Engineer: The target is a bacterial reactive intermediate/imine deaminase: MSKQVIFSDKVATPQVPLSRAVKVGNLIFVSGSTPYDVNHRVAKGDFRAQMVQSMESLKAILEVAGSSLDKVVKVNVILTDISNFQTMNEIYRTYFKEGNYPARTTIEAKLAGKDFLLEIECVAEA

The starting binder is this antibody Fv: VH: EVQLVESGGGLVQPGGSLRLSCAASGFTFSDYTMSWVRQAPGKGLEWVASIVVGYGKPDYADSVKGRFTISADTSKNTAYLQMNSLRAEDTAVYYCARHNEKIIFFDLWGQGTLVTVSS VL: DIQMTQSPSSLSASVGDRVTITCRASQDIIKFLAWYQQKPGKAPKLLIYSADKLQSGVPSRFSGSGSGTDFTLTISSLQPEDFATYYCQQGLSKLTTFGQGTKVEIK

This is the structural model for those sequences.
Amino acid sequence: MSKQVIFSDKVATPQVPLSRAVKVGNLIFVSGSTPYDVNHRVAKGDFRAQMVQSMESLKAILEVAGSSLDKVVKVNVILTDISNFQTMNEIYRTYFKEGNYPARTTIEAKLAGKDFLLEIECVAEA
Amino acid sequence: EVQLVESGGGLVQPGGSLRLSCAASGFTFSDYTMSWVRQAPGKGLEWVASIVVGYGKPDYADSVKGRFTISADTSKNTAYLQMNSLRAEDTAVYYCARHNEKIIFFDLWGQGTLVTVSS
Amino acid sequence: DIQMTQSPSSLSASVGDRVTITCRASQDIIKFLAWYQQKPGKAPKLLIYSADKLQSGVPSRFSGSGSGTDFTLTISSLQPEDFATYYCQQGLSKLTTFGQGTKVEIK
């Protein structure tokens, strides 16, 4: 099986050497969704708005790939400040069905963009 | 049995201070975000402040930042709003409210406590 | 700040009428919108969350619709206990904001 790079104009175009998503066999690997909108704007200092933007970007790239959030099997969440964990969960659960959450890891770490409060990546079935 | 009860409202002169209390019961207080929402007489609802109880992380509306302090005491299951440098425009009924853990909106409100700032 | 504008600011209706109230956001809030009912001297009560989901214990005559910037609360057959003020609220930003309210009165 060869890899297929997934493109979409519904998410911010990468400005660094990465693909937004790559499909191999029946799996889709999605790069960390930053809080950028399609115009590379960030809601500075607003974790809720950034979390929503990152989840919407994740959703959009999965849909272009022929998948959906319902098919996500693993999520990694990176927070710059762990005190946002509860707010992250509140927003996160609105995107998934209770009883069908993907596997997840959450860590606190610095991110590559100075204004980013989070980044989120996933693996989904095709 | 799940409830919020506010207290501490009253009449105060401009420049004065009040402390409001919001006693919570019937749920695990430390798992929630607690908020204060106010309503001036004959006016709509205005969010004032929130605190993520488990982390002690507050947020404030611009209109009250630097004058009001929200806090929580998990040993008493109580949120507080310390209001300093009160102004006439702070006159309102102050409600405390809880974020529902599965949604991001207020499913539980107290009955409100009236704050009147008048000379 | 995300501004929430309700229409109309008041309306008069009779028991049994179908009532619609609209709420417009100054920017895209997706479906992060709630509707509240408030009766005089009482705290607000949550009716609808996530734009179209009915809160537990709320009668099925209430429904919500919309996404993005334009949202509607509908009462399919107005009852005497529905005369109240209704507020929308956006939950997208940490700076949550409410609409100015819509008063529903007896005709």

Where do they meet?

Analyst: VH lies against the target's helical stretch from S83 to R93 and reaches E98. VL covers the loop at G45 and D46 and the following helix, through R48, A49, V52 and E56. Numbering is sequential along each chain. Structures and binding outcomes alike come from computed predictions, with nothing measured.

Engineer: VH I104, in CDR-H3, rests against target E90. Tell me whether I104→P leaves predicted binding better or worse than the start.

Analyst: Far worse. No reliable pose emerges, so there are no new contacts to read. Proline restricts the backbone, which this loop may not accommodate in its present setting.

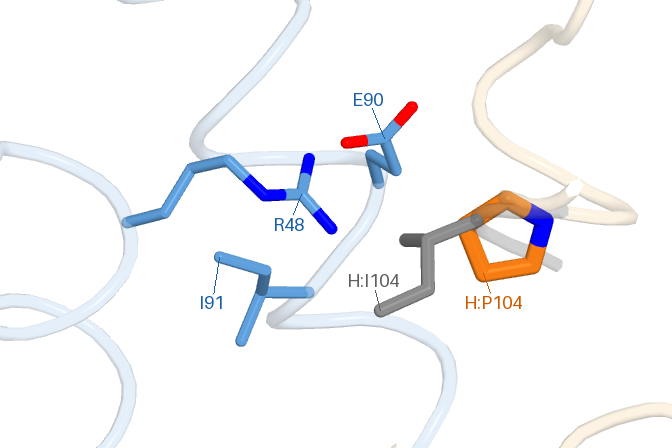
VH I104→P near target R48, E90 and I91, with the old side chain gray, the new one orange and target residues blue. Dashes in these pictures mark polar contacts in a single prediction; the discussion ignores those that don't recur across predictions.

Engineer: VL G91, in CDR-L3, hydrogen-bonds to target R48 through its backbone. Is G91→H likely to harm binding?

Analyst: No, it is likely beneficial. Histidine keeps that bond, adds a side-chain hydrogen bond and lies against R48, while VL L92 gains contact with target A49. The polar ring probably uses space that glycine leaves empty. This becomes the parent, the best design so far, on which further mutations are made.

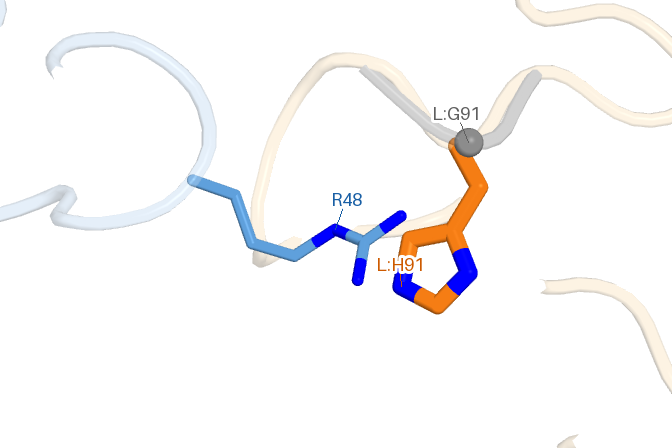
VL G91→H beside target R48.

Engineer: VH K102, in CDR-H3, touches target R93 and forms a salt bridge with E98. Assess whether the K102→Y variant is likely to gain or lose affinity.

Analyst: It is likely to lose a great deal, and its placement is uncertain. Tyrosine removes the positive charge and puts a bulky ring where a flexible chain was; either could matter.

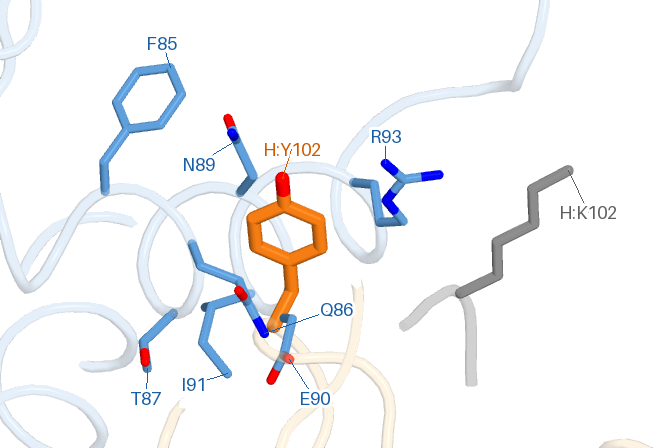
VH K102→Y, laid onto the parent's pose, near target N89, E90 and R93.

Engineer: Back to VH I104, against target E90. Is predicted binding preserved, improved or reduced following I104→N?

Analyst: Sharply reduced. Asparagine hydrogen-bonds to target R48 instead of packing on E90. VL F32 also loses target Y95, and VL S93 its bond to D46. The new polar contact apparently cannot replace the lost nonpolar packing.

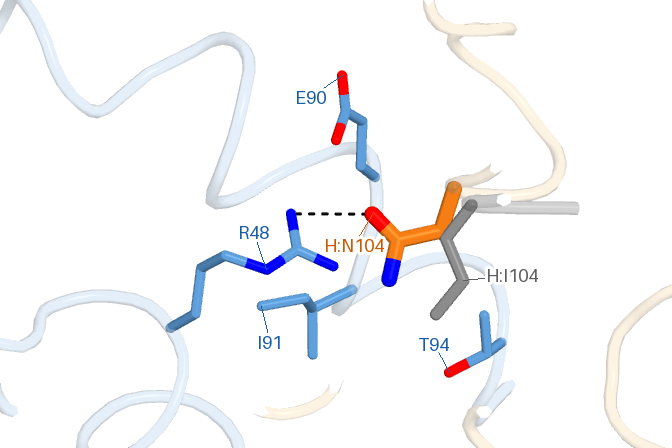
VH I104→N near target R48, E90 and I91.

Engineer: VH K102 still meets target R93 and E98. Does K102→P leave predicted binding better or worse than the parent?

Analyst: Far worse, with no dependable pose. Proline and tyrosine differ greatly in shape, but both give up lysine's reach and charge, which suggests that those matter in this parent.

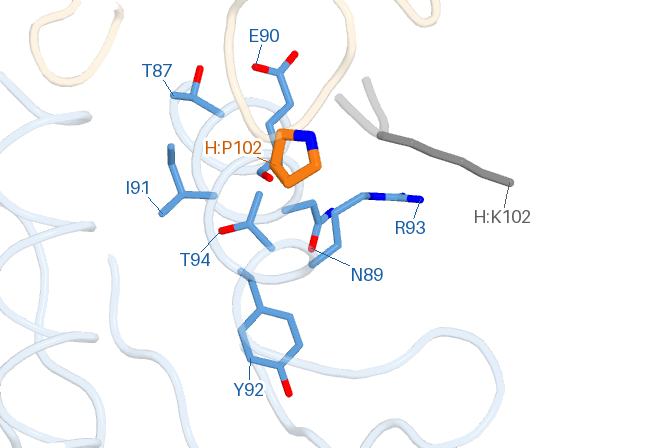
VH K102→P, laid onto the parent's pose, near target E90, R93 and T94.

Engineer: VH Y32, in CDR-H1, grazes target Q86, and VH I104 contacts E90. Is Y32→S/I104→P likely to be harmful?

Analyst: No, it is likely beneficial, and both mutations carry forward. S32 still only brushes Q86, and P104 keeps the E90 contact. VH E101 gains packing with target Q86 and N89 and a hydrogen bond to N89, while VH K102 loses its packing on R93 and VL F32 on Y95. The smaller serine may make room for a proline-shaped CDR-H3. However, VL H91 was also absent when proline was first tried, so serine cannot take sole credit.

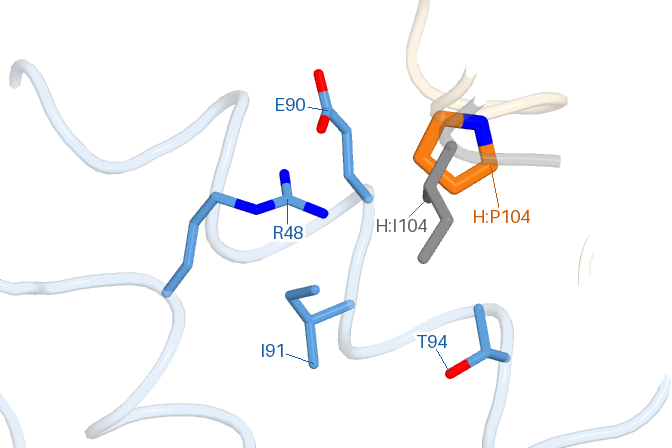
VH I104→P, from the double variant, near target R48, E90 and I91.

Engineer: VL K94, in CDR-L3, hydrogen-bonds to the backbone of target G45, and both touches D46 and bonds to it through its own backbone. Is K94→D likely to gain or lose affinity?

Analyst: Likely to gain, making this the parent. Aspartate gives up G45 but keeps the D46 contacts, nestles against F47 and R48, and hydrogen-bonds to their backbones. A short carboxylate suits the exposed backbone NH groups at the start of a helix, which probably outweighs the like charge of D46.

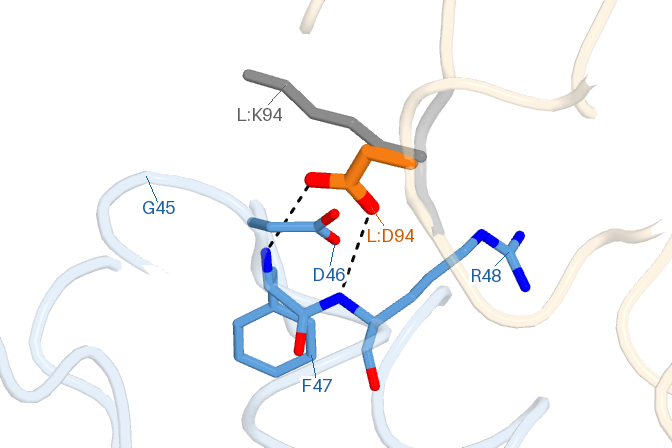
VL K94→D beside target G45, D46, F47 and R48.

Engineer: VH Y55, in CDR-H2, lies against target I82, S83 and F85. Is predicted binding preserved, improved or reduced after Y55→D?

Analyst: Greatly reduced, and the complex has no trustworthy arrangement. This largely nonpolar patch probably needs the ring's broad surface, which a small charged group cannot supply.

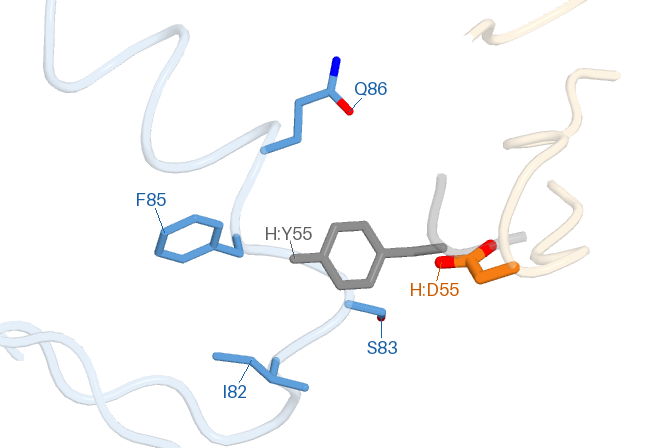
VH Y55→D near target I82, S83, F85 and Q86.

Engineer: VH N100, in CDR-H3, hardly reaches target E90. VL F32, in CDR-L1, contacts V52 and I91, and VL D94 holds D46 through R48. Does VH N100→L/VL F32→W/VL D94→P leave predicted binding better or worse?

Analyst: Far worse, without a credible pose. Proline has neither aspartate's carboxylate nor a backbone NH, making it a plausible culprit, but the mutations cannot be separated here.

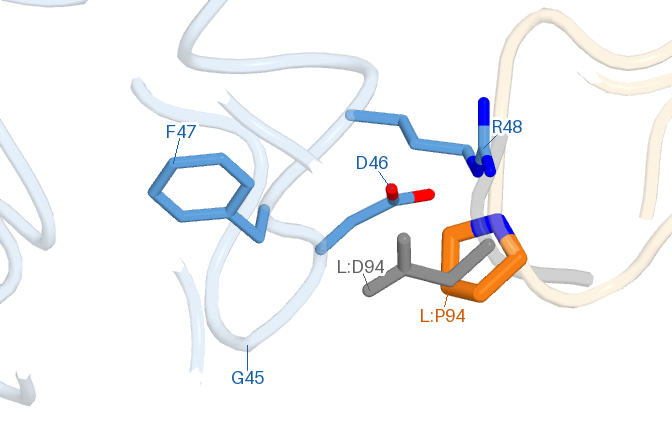
VL D94→P, laid onto the parent's pose, near target D46, F47 and R48.

Engineer: VH P58, in CDR-H2, has no consistent target contact. In CDR-L1, VL I30 touches target E56, and F32 touches V52 and I91. Is VH P58→K/VL I30→K/VL F32→W likely to harm binding?

Analyst: No, it is likely beneficial, and all three enter the parent. K58 still makes no lasting contact, K30 lies along V52 and E56, and W32 covers I91 and T94. VH Y55 trades target I82 for Q86, and VH K57 gains T87. VH T33 loses its hydrogen bond to Q86, VH E101 loses its backbone bond to R93, and VH K102 sits near R93's like charge. Lysine may suit acidic E56, and tryptophan offers more nonpolar surface, but no single contribution is isolated.

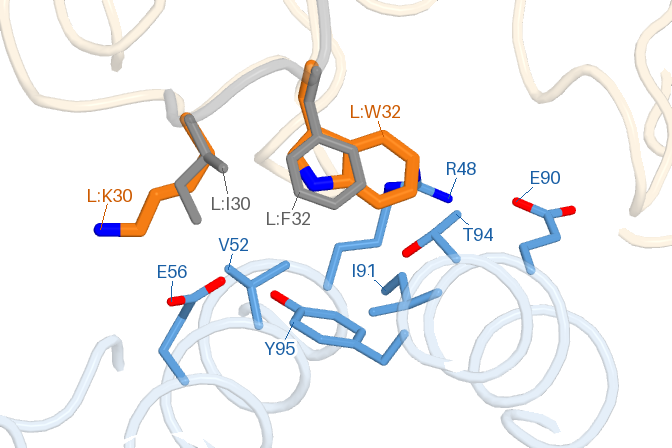
VL F32→W and I30→K near target V52, E56, I91 and T94.

Engineer: VH S30, in CDR-H1, skims target Q86. VH K57, in CDR-H2, contacts S83, N84 and T87, hydrogen-bonding to N84. VL W32 covers I91 and T94. Assess the likely affinity of VH S30→G/VH K57→N/VL W32→I.

Analyst: Likely lower. G30 remains marginal. N57 hydrogen-bonds to S83 and N84 but misses T87, and I32 touches V52 instead of I91 and T94. Although VL H91 regains a hydrogen bond to target R48, VH E101 loses its packing on N89 and E90 and its salt bridge with R93. The smaller side chains may cover too little, though the blame cannot be divided.

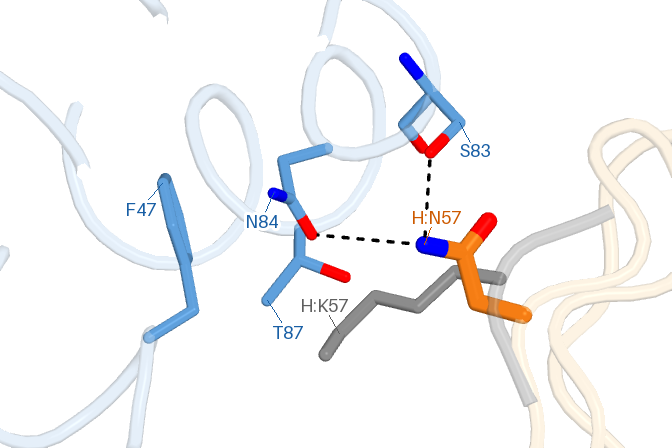
VH K57→N near target S83, N84 and T87.

Engineer: VL D94 contacts target D46 and bonds to the backbones of F47 and R48. Is predicted binding preserved, improved or reduced with D94→E?

Analyst: Reduced. Glutamate keeps D46 and R48 but loses both the packing and the bond with F47, and VH K57 loses target T87. The charge is unchanged, so the extra methylene probably spoils the fit.

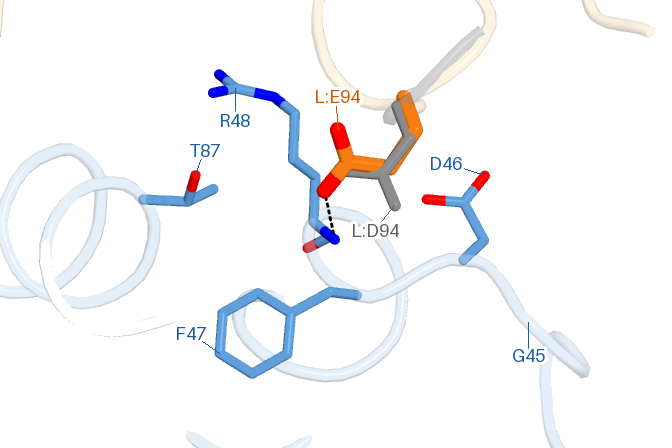
VL D94→E beside target D46, F47 and R48.

Engineer: VL L92, in CDR-L3, rests on target A49 and shares a backbone-to-backbone hydrogen bond with it. Tell me whether L92→Q leaves predicted binding better or worse.

Analyst: Far worse, with no convincing pose. Glutamine could in principle keep the backbone bond, so its polar tip may be unsuited to the nonpolar surface around A49 and V52.

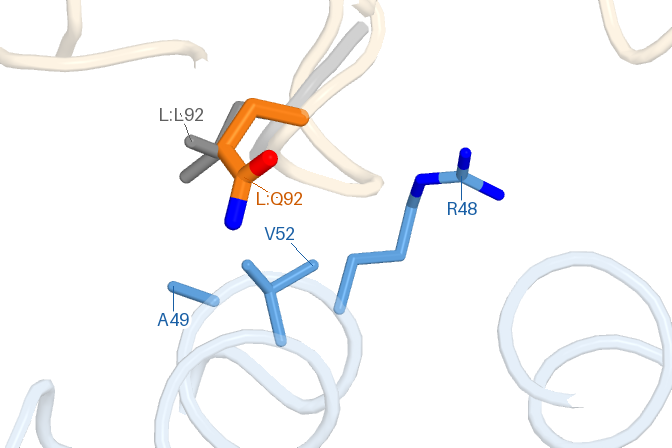
VL L92→Q, laid onto the parent's pose, near target R48, A49 and V52.

Engineer: VH E101, in CDR-H3, contacts target Q86, N89 and E90, with a hydrogen bond to N89 and a salt bridge to R93. VL L92 holds A49, and VL D94 holds D46 through R48. Is VH E101→G/VL L92→I/VL D94→R likely to be harmful?

Analyst: Yes, likely very harmful. G101 has only a backbone bond to R93. I92 keeps the A49 bond but packs on V52 instead. R94 abandons F47 and R48 for G45 and D46, much like the original lysine. VH Y55 regains target I82, while VH K57 loses T87 and VL K30 loses V52. Removing both carboxylates plausibly explains much of the drop, though neither change is isolated.

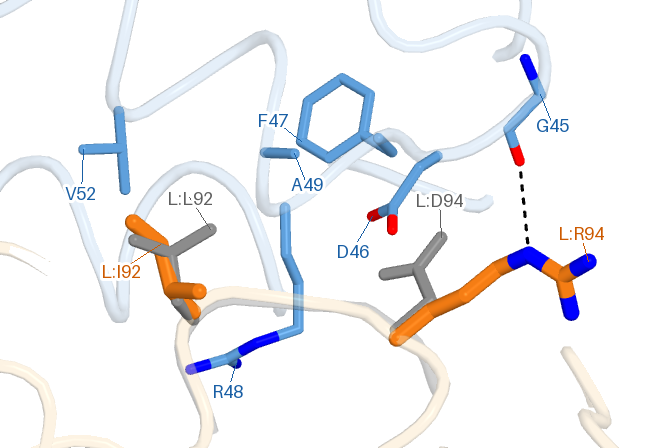
VL D94→R and L92→I near target D46, R48, A49 and V52.

Engineer: Which design comes out best?

Analyst: The one with VH Y32→S/P58→K/I104→P and VL I30→K/F32→W/G91→H/K94→D. It is predicted to bind far better than the start, with a confidently modelled interface: VH: EVQLVESGGGLVQPGGSLRLSCAASGFTFSDSTMSWVRQAPGKGLEWVASIVVGYGKKDYADSVKGRFTISADTSKNTAYLQMNSLRAEDTAVYYCARHNEKIPFFDLWGQGTLVTVSS VL: DIQMTQSPSSLSASVGDRVTITCRASQDIKKWLAWYQQKPGKAPKLLIYSADKLQSGVPSRFSGSGSGTDFTLTISSLQPEDFATYYCQQHLSDLTTFGQGTKVEIK

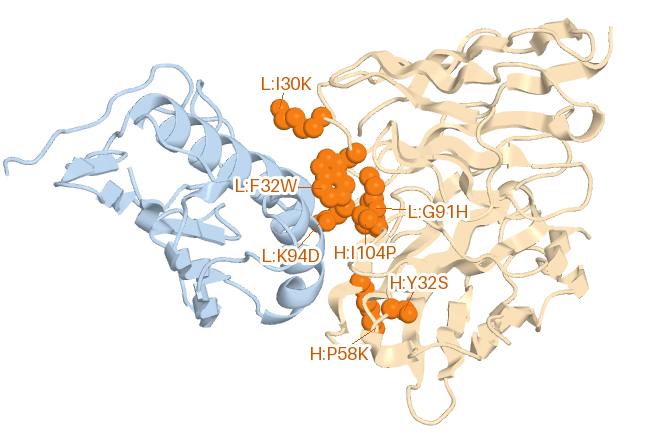
The whole final complex, with the target pale blue, the binder pale orange and side chains that differ from the start as orange spheres.

Engineer: What does this target want from a binder?

Analyst: Along target D46 to A49, the predictions favor histidine at VL 91 against R48, nonpolar leucine at VL 92 on A49, and short aspartate at VL 94 for the F47 and R48 backbones. On the opposite helix, they favor aromatic VH Y55 over S83 and F85, and keeping lysine at VH 102 beside R93.

With less certainty, because these changed only in groups, they favor VH E101 for N89 and R93, long VH K57 reaching T87, VL W32 over I91 and T94, and VL K30 by E56. VH 104 does best with nonpolar packing on E90, though proline is favored only alongside VH S32 and VL H91.

They argue against aspartate at VH 55, glutamine at VL 92, asparagine at VH 104, tyrosine or proline at VH 102, and a longer side chain at VL 94, even one with the same charge.